Substitutions in a nanobody against SPCC1442.07c

The target is the ubiquitin and WLM domain-containing metalloprotease SPCC1442.07c of Schizosaccharomyces pombe.

Target sequence: GSIYTFNELVVLDYPHKDRALRYLERLRDDTGIKKIMDSHRWTVPLLSEMDPAEHTRHDSKTLGLNHNQGAHIELRLRTDRYDGFRDYKTVKSTLIHQLTHNVHGEHDSSFWELFRQLTKEADAADLL

Starting nanobody, numbered sequentially: EVQLVESGGGLVQAGGSLRLSCVASGIILSKTIMAWYRQPPGNERDWVATIYRSVKVYADSVKGRFTVSRDNAKNTLYLQMNSLEPEDTATYYCWDSRHSIWGQGTLVTVSS

Predicted starting complex, target first:
Amino acid sequence: GSIYTFNELVVLDYPHKDRALRYLERLRDDTGIKKIMDSHRWTVPLLSEMDPAEHTRHDSKTLGLNHNQGAHIELRLRTDRYDGFRDYKTVKSTLIHQLTHNVHGEHDSSFWELFRQLTKEADAADLL
Amino acid sequence: EVQLVESGGGLVQAGGSLRLSCVASGIILSKTIMAWYRQPPGNERDWVATIYRSVKVYADSVKGRFTVSRDNAKNTLYLQMNSLEPEDTATYYCWDSRHSIWGQGTLVTVSS
């Protein structure tokens, strides 16, 4: 298989963790995500669920984080009630946002240009 | 209240080793993603390593030289640093993903 992928998937020990793991697997195996990872030659060592209990300086509104230019990406999968999951299209868009941070650290015009391009590439691949 | 306290820093010659400790209170380390960061003098904080259960991930600059681990009974996170180089000089911080909090830091100085 391609080396341009997410090498380790980690979910936390909360109810429905099997579903959370399948959620990350769905993202890893998503045709659009695979296409942009291959095209940009990205390898992410760790993709993990963001702790749903996170509620401090980052506020519960933070939907994703990118550590060290893609070494570790976190995604908020769960709703505030912990027993529900966020909409797939929203989480997939968040992942693309975090992948854009592999190249651009700040939310400047270059960041948004690349984000829009990646979204279009992923959407085009999904139509097939 | 959650508190993280780093220790084990000091002065070491290039090629040497140190083990840093991060003792946590108010949080159970085995249930959260933990990380080490470092801040070189005059620079921004850089990610060093992350651990959750058996999964350990490292920055390219420290792979093969640093090892992150934890002792669940002592609720303590460790960073074993081998083959230290002057560029490893920094204040080292542990970080907890659940509360997004930092410890006070422990200074590591590597002399040539």
């Amino acid at each position: 298989g391609s080396i341009y992928t997410f090498n380790e998937l980690v979910v936390l020990d909360y109810p429905h963790k099997d579903r959370a793991l399948r959620y990350l697997e769905r993202l890893r195996d998503d045709t659009g995500i695979k296409k942009i990872m291959d095209s940009h030659r990205w390898t992410v060592p760790l993709l993990s669920e963001m702790d749903p209990a996170e509620h401090t300086r980052h506020d519960s509104k933070t939907l994703g984080l990118n550590h060290n230019q893609g070494a570790h990406i976190e995604l908020r999968l769960r709703t505030d009630r912990y027993d529900g999951f966020r909409d797939y299209k929203t989480v997939k868009s968040t992942l693309i946002h975090q992948l854009t941070h592999n190249v651009h650290g700040e939310h400047d015009s270059s960041f948004w240009e690349l984000f829009r391009q990646l979204t279009k590439e992923a959407d085009a691949a999904d139509l097939l | 209240e959650v508190q993280l306290v780093e220790s084990g820093g000091g002065l070491v010659q290039a090629g040497g080793s140190l083990r840093l400790s991060c003792v946590a209170s108010g949080i159970i380390l085995s249930k959260t993603i933990m990380a080490w960061y470092r801040q070189p003098p005059g620079n921004e904080r850089d990610w060093v390593a992350t651990i959750y259960r058996s999964v350990k991930v490292y920055a390219d600059s420290v792979k093969g030289r640093f090892t992150v681990s934890r002792d669940n009974a002592k609720n303590t996170l460790y960073l074993q640093m081998n083959s230290l180089e002057p560029e490893d000089t920094a204040t080292y911080y542990c970080w907890d993903s659940r509360h997004s909090i930092w410890g006070q830091g422990t200074l590591v100085t590597v002399s040539s």

All structures and changes in binding described here are computed predictions, and none has been checked by experiment.

Q: In round 1, what do the nanobody substitutions I33L, Y52F and S100W do together?

A: Computed binding goes down sharply. In the parent, the best design so far, I33 in CDR1 touches target L12 and H72, Y52 in CDR2 lies against target V10 and L12, and S100 in CDR3 hydrogen-bonds to target E54. The variant cannot be placed reliably, and no single substitution can be blamed.

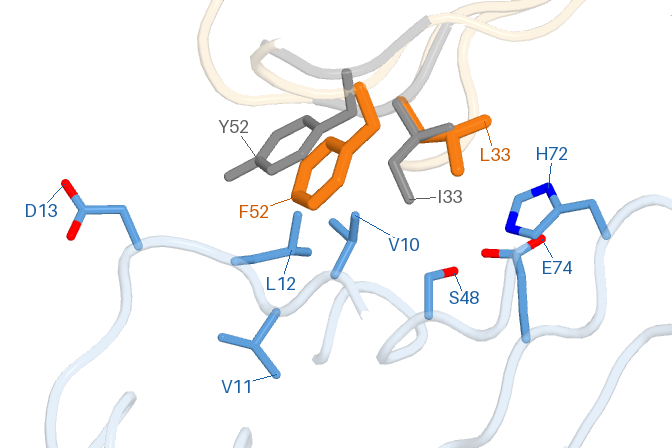
Y52F and I33L overlaid on the parent's pose near target V10, L12 and H72, with old side chains gray, new ones orange and target residues blue. These views use one predicted model apiece and draw its polar contacts as dashes; the text goes by what most predictions agree on, which may be fewer bonds.

Q: How does R98P in CDR3 fare in round 2?

A: Predicted binding is much weaker. The parent's R98 forms a salt bridge with target D51. Proline removes the charge and constrains the backbone, and either effect could explain why no dependable binding pose emerges.

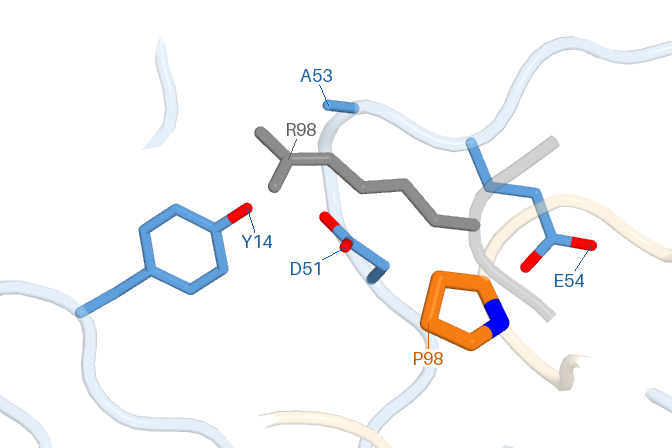
R98P beside target Y14, D51, A53 and E54.

Q: What follows from I33H in round 3?

A: The nanobody is far less likely to bind, by the model, and its placement is uncertain. A polar ring is probably a poor replacement for the branched hydrocarbon that meets target L12 and H72.

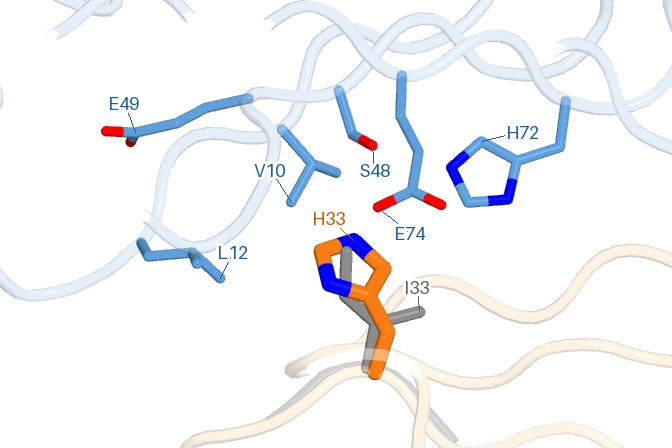
I33H overlaid on the parent's pose near target V10, L12 and H72.

Q: Round 4 tries I33K at the same position. What happens?

A: It is computed to be unfavorable, though less so than histidine, and again gives no trustworthy pose. Lysine's long hydrocarbon stem may partly imitate isoleucine, while its charge is likely unwelcome beside target L12. The starting design remains the parent.

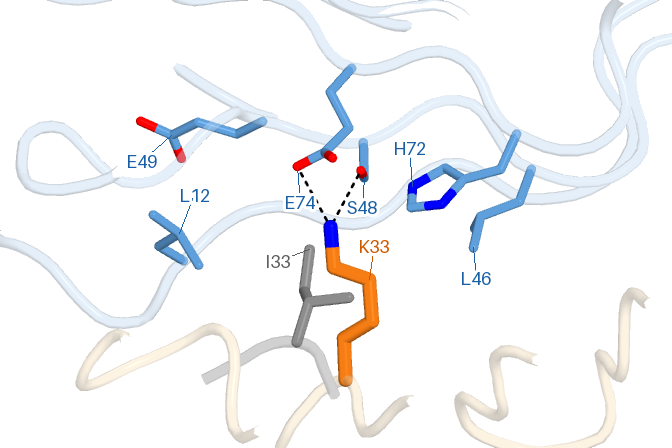
I33K near target L12, H72 and E74.

Q: What does R53H in CDR2 do in round 5?

A: Predicted binding is much stronger. R53 sits close to target K17, another positive charge, whereas H53 hydrogen-bonds to target D13. The nanobody's framework residue W47 also gains a backbone hydrogen bond with target N68. Trading repulsion for a polar contact plausibly explains the gain, and R53H is carried forward.

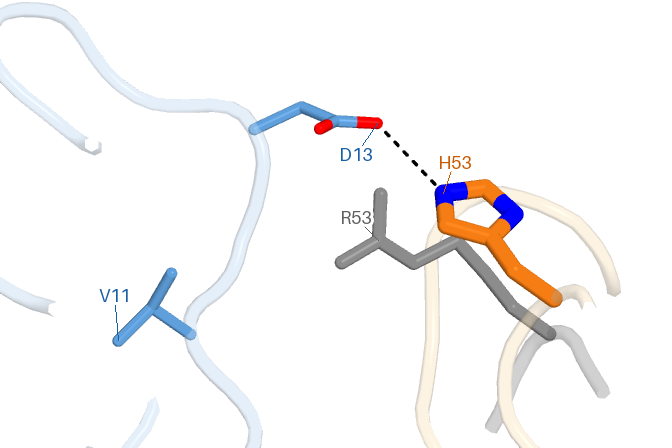
R53H beside target V11 and D13.

Q: How does this parent respond to I33P in round 6?

A: Computed binding drops steeply. I33 here contacts target V10, L12 and H72, but proline reaches only H72. The nanobody shifts, bringing its Y37, Y52 and H53 against target N68, S48 and L12, respectively. These contacts apparently cannot make up for losing the W47 hydrogen bond and the contacts of nanobody T50 and W95 with target L46 and H67.

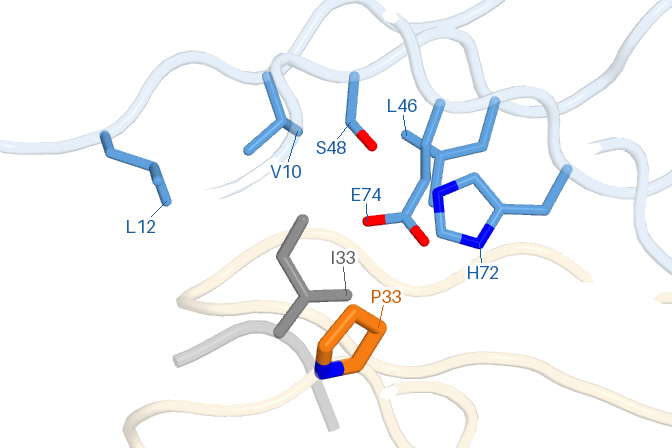
I33P near target V10, L12, L46 and H72.

Q: What is the effect of H99N in CDR3 in round 7?

A: By the model, the variant is less likely to bind. H99 rests against target H55 and hydrogen-bonds to it, while asparagine finds no lasting partner. The nanobody also loses its W47 hydrogen bond and R98 salt bridge, suggesting that the histidine helps hold other contacts in place.

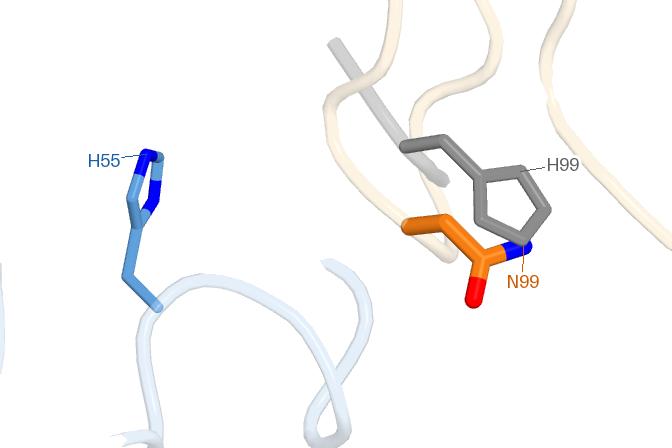
H99N beside target H55.

Q: Round 8 introduces Y52V. How does it compare?

A: Predicted binding is far weaker. Tyrosine spans target V10 and L12, while valine keeps only V10. The smaller side chain seems unable to cover this hydrophobic patch.

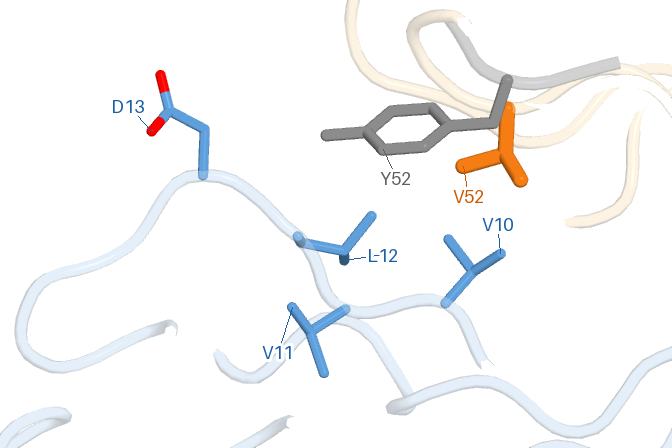
Y52V beside target V10, V11, L12 and D13.

Q: What comes of V55G, R98K and H99L in round 9?

A: The combination is computed to be strongly unfavorable, with no reliable pose. In the parent, V55 in CDR2 touches target E8 and V10, R98 pairs with target D51, and H99 bonds to target H55. Lysine keeps the charge, but glycine removes a side chain and leucine's cannot hydrogen-bond. Their separate costs are unknown.

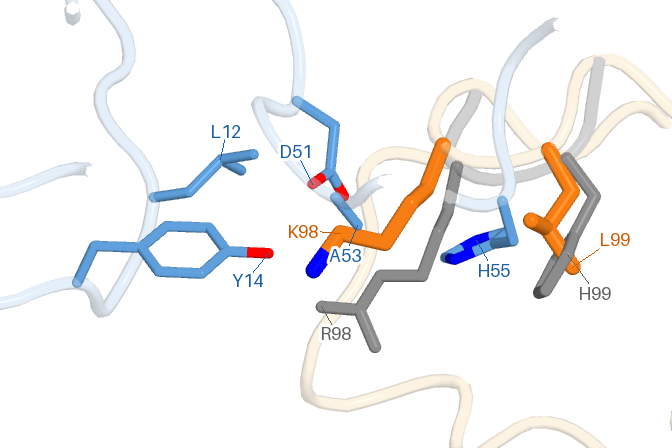
R98K and H99L overlaid on the parent's pose near target Y14, D51 and H55.

Q: How does S100R fare in round 10?

A: Computed binding goes up. S100 has no steady partner in this parent, whereas arginine lies against target E54 and forms salt bridges with both it and target E74. A long, positive side chain appears well matched to this acidic pair. Nanobody Y52 also gains a hydrogen bond to the backbone of target D13, and nanobody R98 one to target Y14. S100R joins the parent.

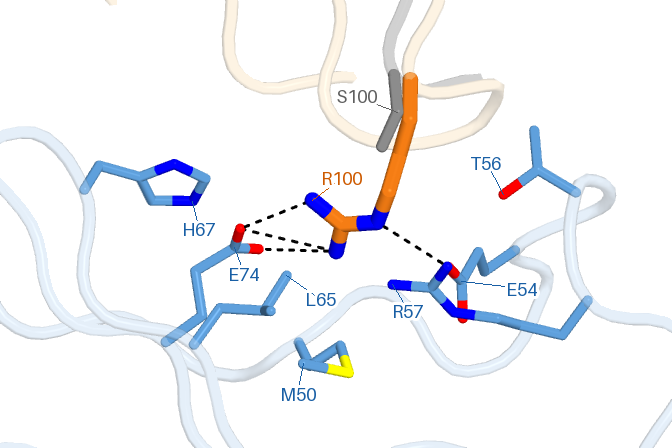
S100R near target E54, H67 and E74.

Q: What happens with Y52Q in round 11?

A: The model makes binding far less likely and cannot settle on a pose. Glutamine can form hydrogen bonds, but it lacks the broad ring that covers target V10 and L12, which is probably the greater need.

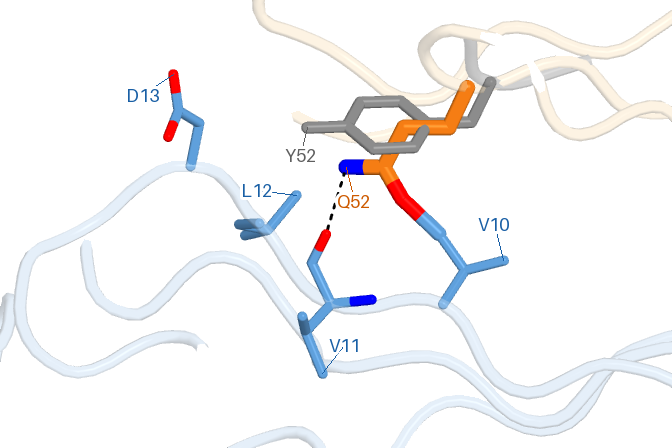
Y52Q near target V10, L12 and D13.

Q: Round 12 combines S30R and T32V in CDR1 with W95T in CDR3. What is the result?

A: Predicted binding is stronger, and all three are carried forward. Position 30 has no steady target contact before or after. V32 just grazes target D51 where threonine had no partner, and T95 gives up tryptophan's contact with target H67. These contacts do not explain the gain, and no one substitution can be credited.

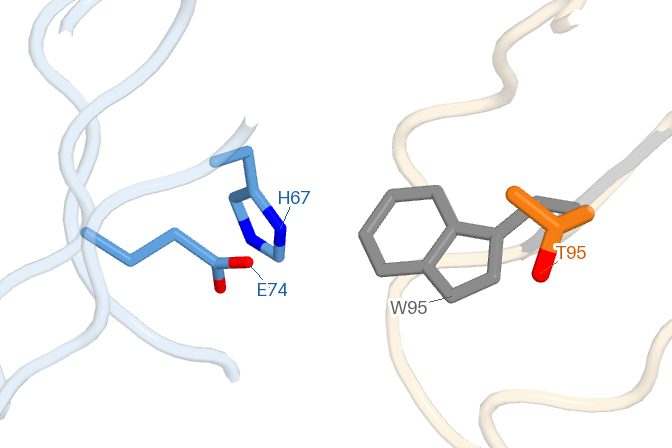
W95T near target H67 and E74.

Q: What do Y52W, V57L and R98S do in round 13?

A: Computed binding falls a long way, leaving the pose uncertain. Larger side chains replace Y52, against target V10 and L12, and V57 in CDR2, against target E8 and P45. Serine is short and uncharged, unlike the R98 that engages target Y14, D51 and A53. Crowding, the missing salt bridge or both may be responsible.

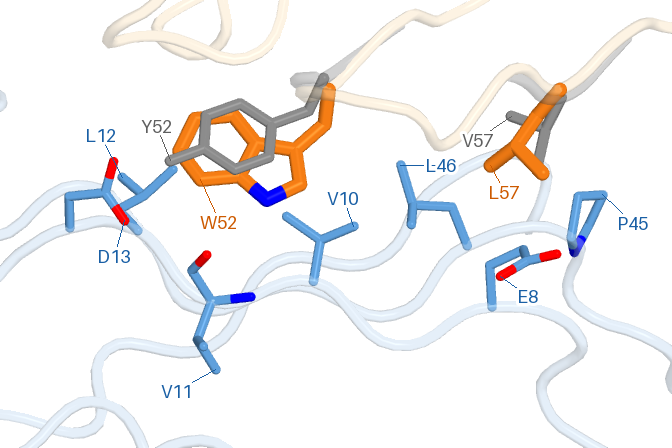
Y52W and V57L overlaid on the parent's pose near target E8, V10, L12 and P45.

Q: How does R100F compare in round 14?

A: It is computed to be highly unfavorable. Phenylalanine loses the salt bridges to target E54 and E74 and makes no stable contact of its own. As the nanobody shifts, its R98 pairs with target E54 and its Y37 hydrogen-bonds to target N68, but its I33 leaves target V10 and L12 and its W47 leaves target P45. R100 therefore seems to help anchor the whole pose.

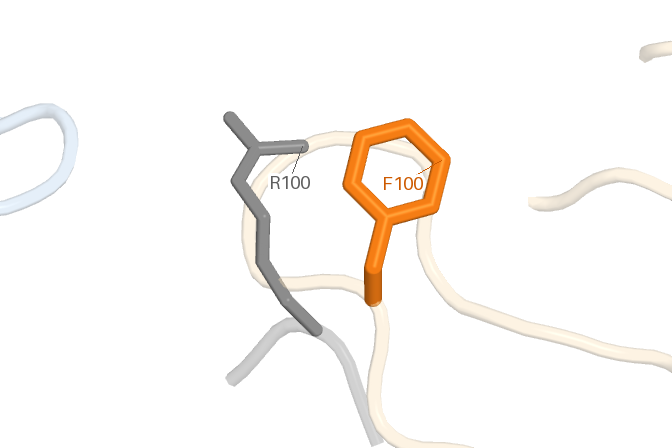
R100F with the parent overlaid on the new pose and no target residue near enough to draw.

Q: What does Y52I do in round 15?

A: Predicted binding is much weaker, and no convincing pose is found. Isoleucine is hydrophobic, like the valine tried earlier, so target V10 and L12 seem to need tyrosine's shape and reach as well as a nonpolar surface.

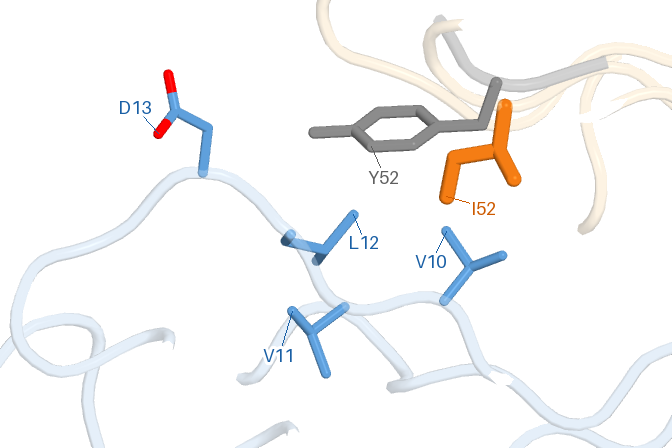
Y52I beside target V10, V11, L12 and D13.

Q: In round 16, what comes of T50L, Y52I and R100Y?

A: This variant is much less likely to bind, by the model, and cannot be positioned with confidence. In the parent, T50 in CDR2 touches target L46, Y52 covers target V10 and L12, and R100 bridges target E54 and E74. Round 15 shows that Y52I alone could account for the loss, so the other two cannot be judged separately.

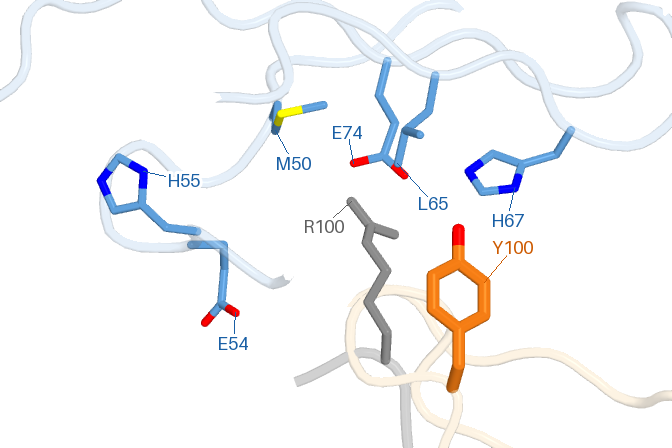
R100Y near target E54, H67 and E74.

The best design overall comes from round 12 and carries S30R, T32V, R53H, W95T and S100R. Its predicted binding is much stronger than that of the starting nanobody, and its interface is modelled with confidence.

Final sequence: EVQLVESGGGLVQAGGSLRLSCVASGIILRKVIMAWYRQPPGNERDWVATIYHSVKVYADSVKGRFTVSRDNAKNTLYLQMNSLEPEDTATYYCTDSRHRIWGQGTLVTVSS

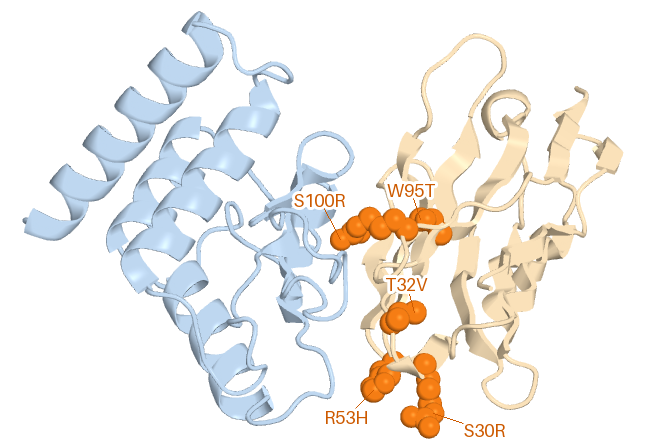
The final complex, with the target pale blue, the nanobody pale orange and the side chains changed from the start as orange spheres.

The predictions favor a binder that covers the target's hydrophobic V10 and L12 with isoleucine at position 33 and tyrosine at 52. Every variant that replaces either is computed to be unfavorable. Around them, the nanobody's large aromatic W47 meets target P45, N68 and A71, its compact T50 meets target L46, and its V55 and V57 lie over target E8, V10 and P45, although none of these four is tested alone.

The predictions also favor matching charges: arginine at 98 for target D51, arginine at 100 for target E54 and E74, and histidine rather than arginine at 53, near target K17. Histidine is preferred to asparagine at 99, though neither H53 nor H99 is among the final design's main contacts. By the model, the things to avoid are proline at 33 or 98, polar or charged residues at 33, smaller nonaromatic side chains at 52, and an uncharged ring in place of arginine at 100.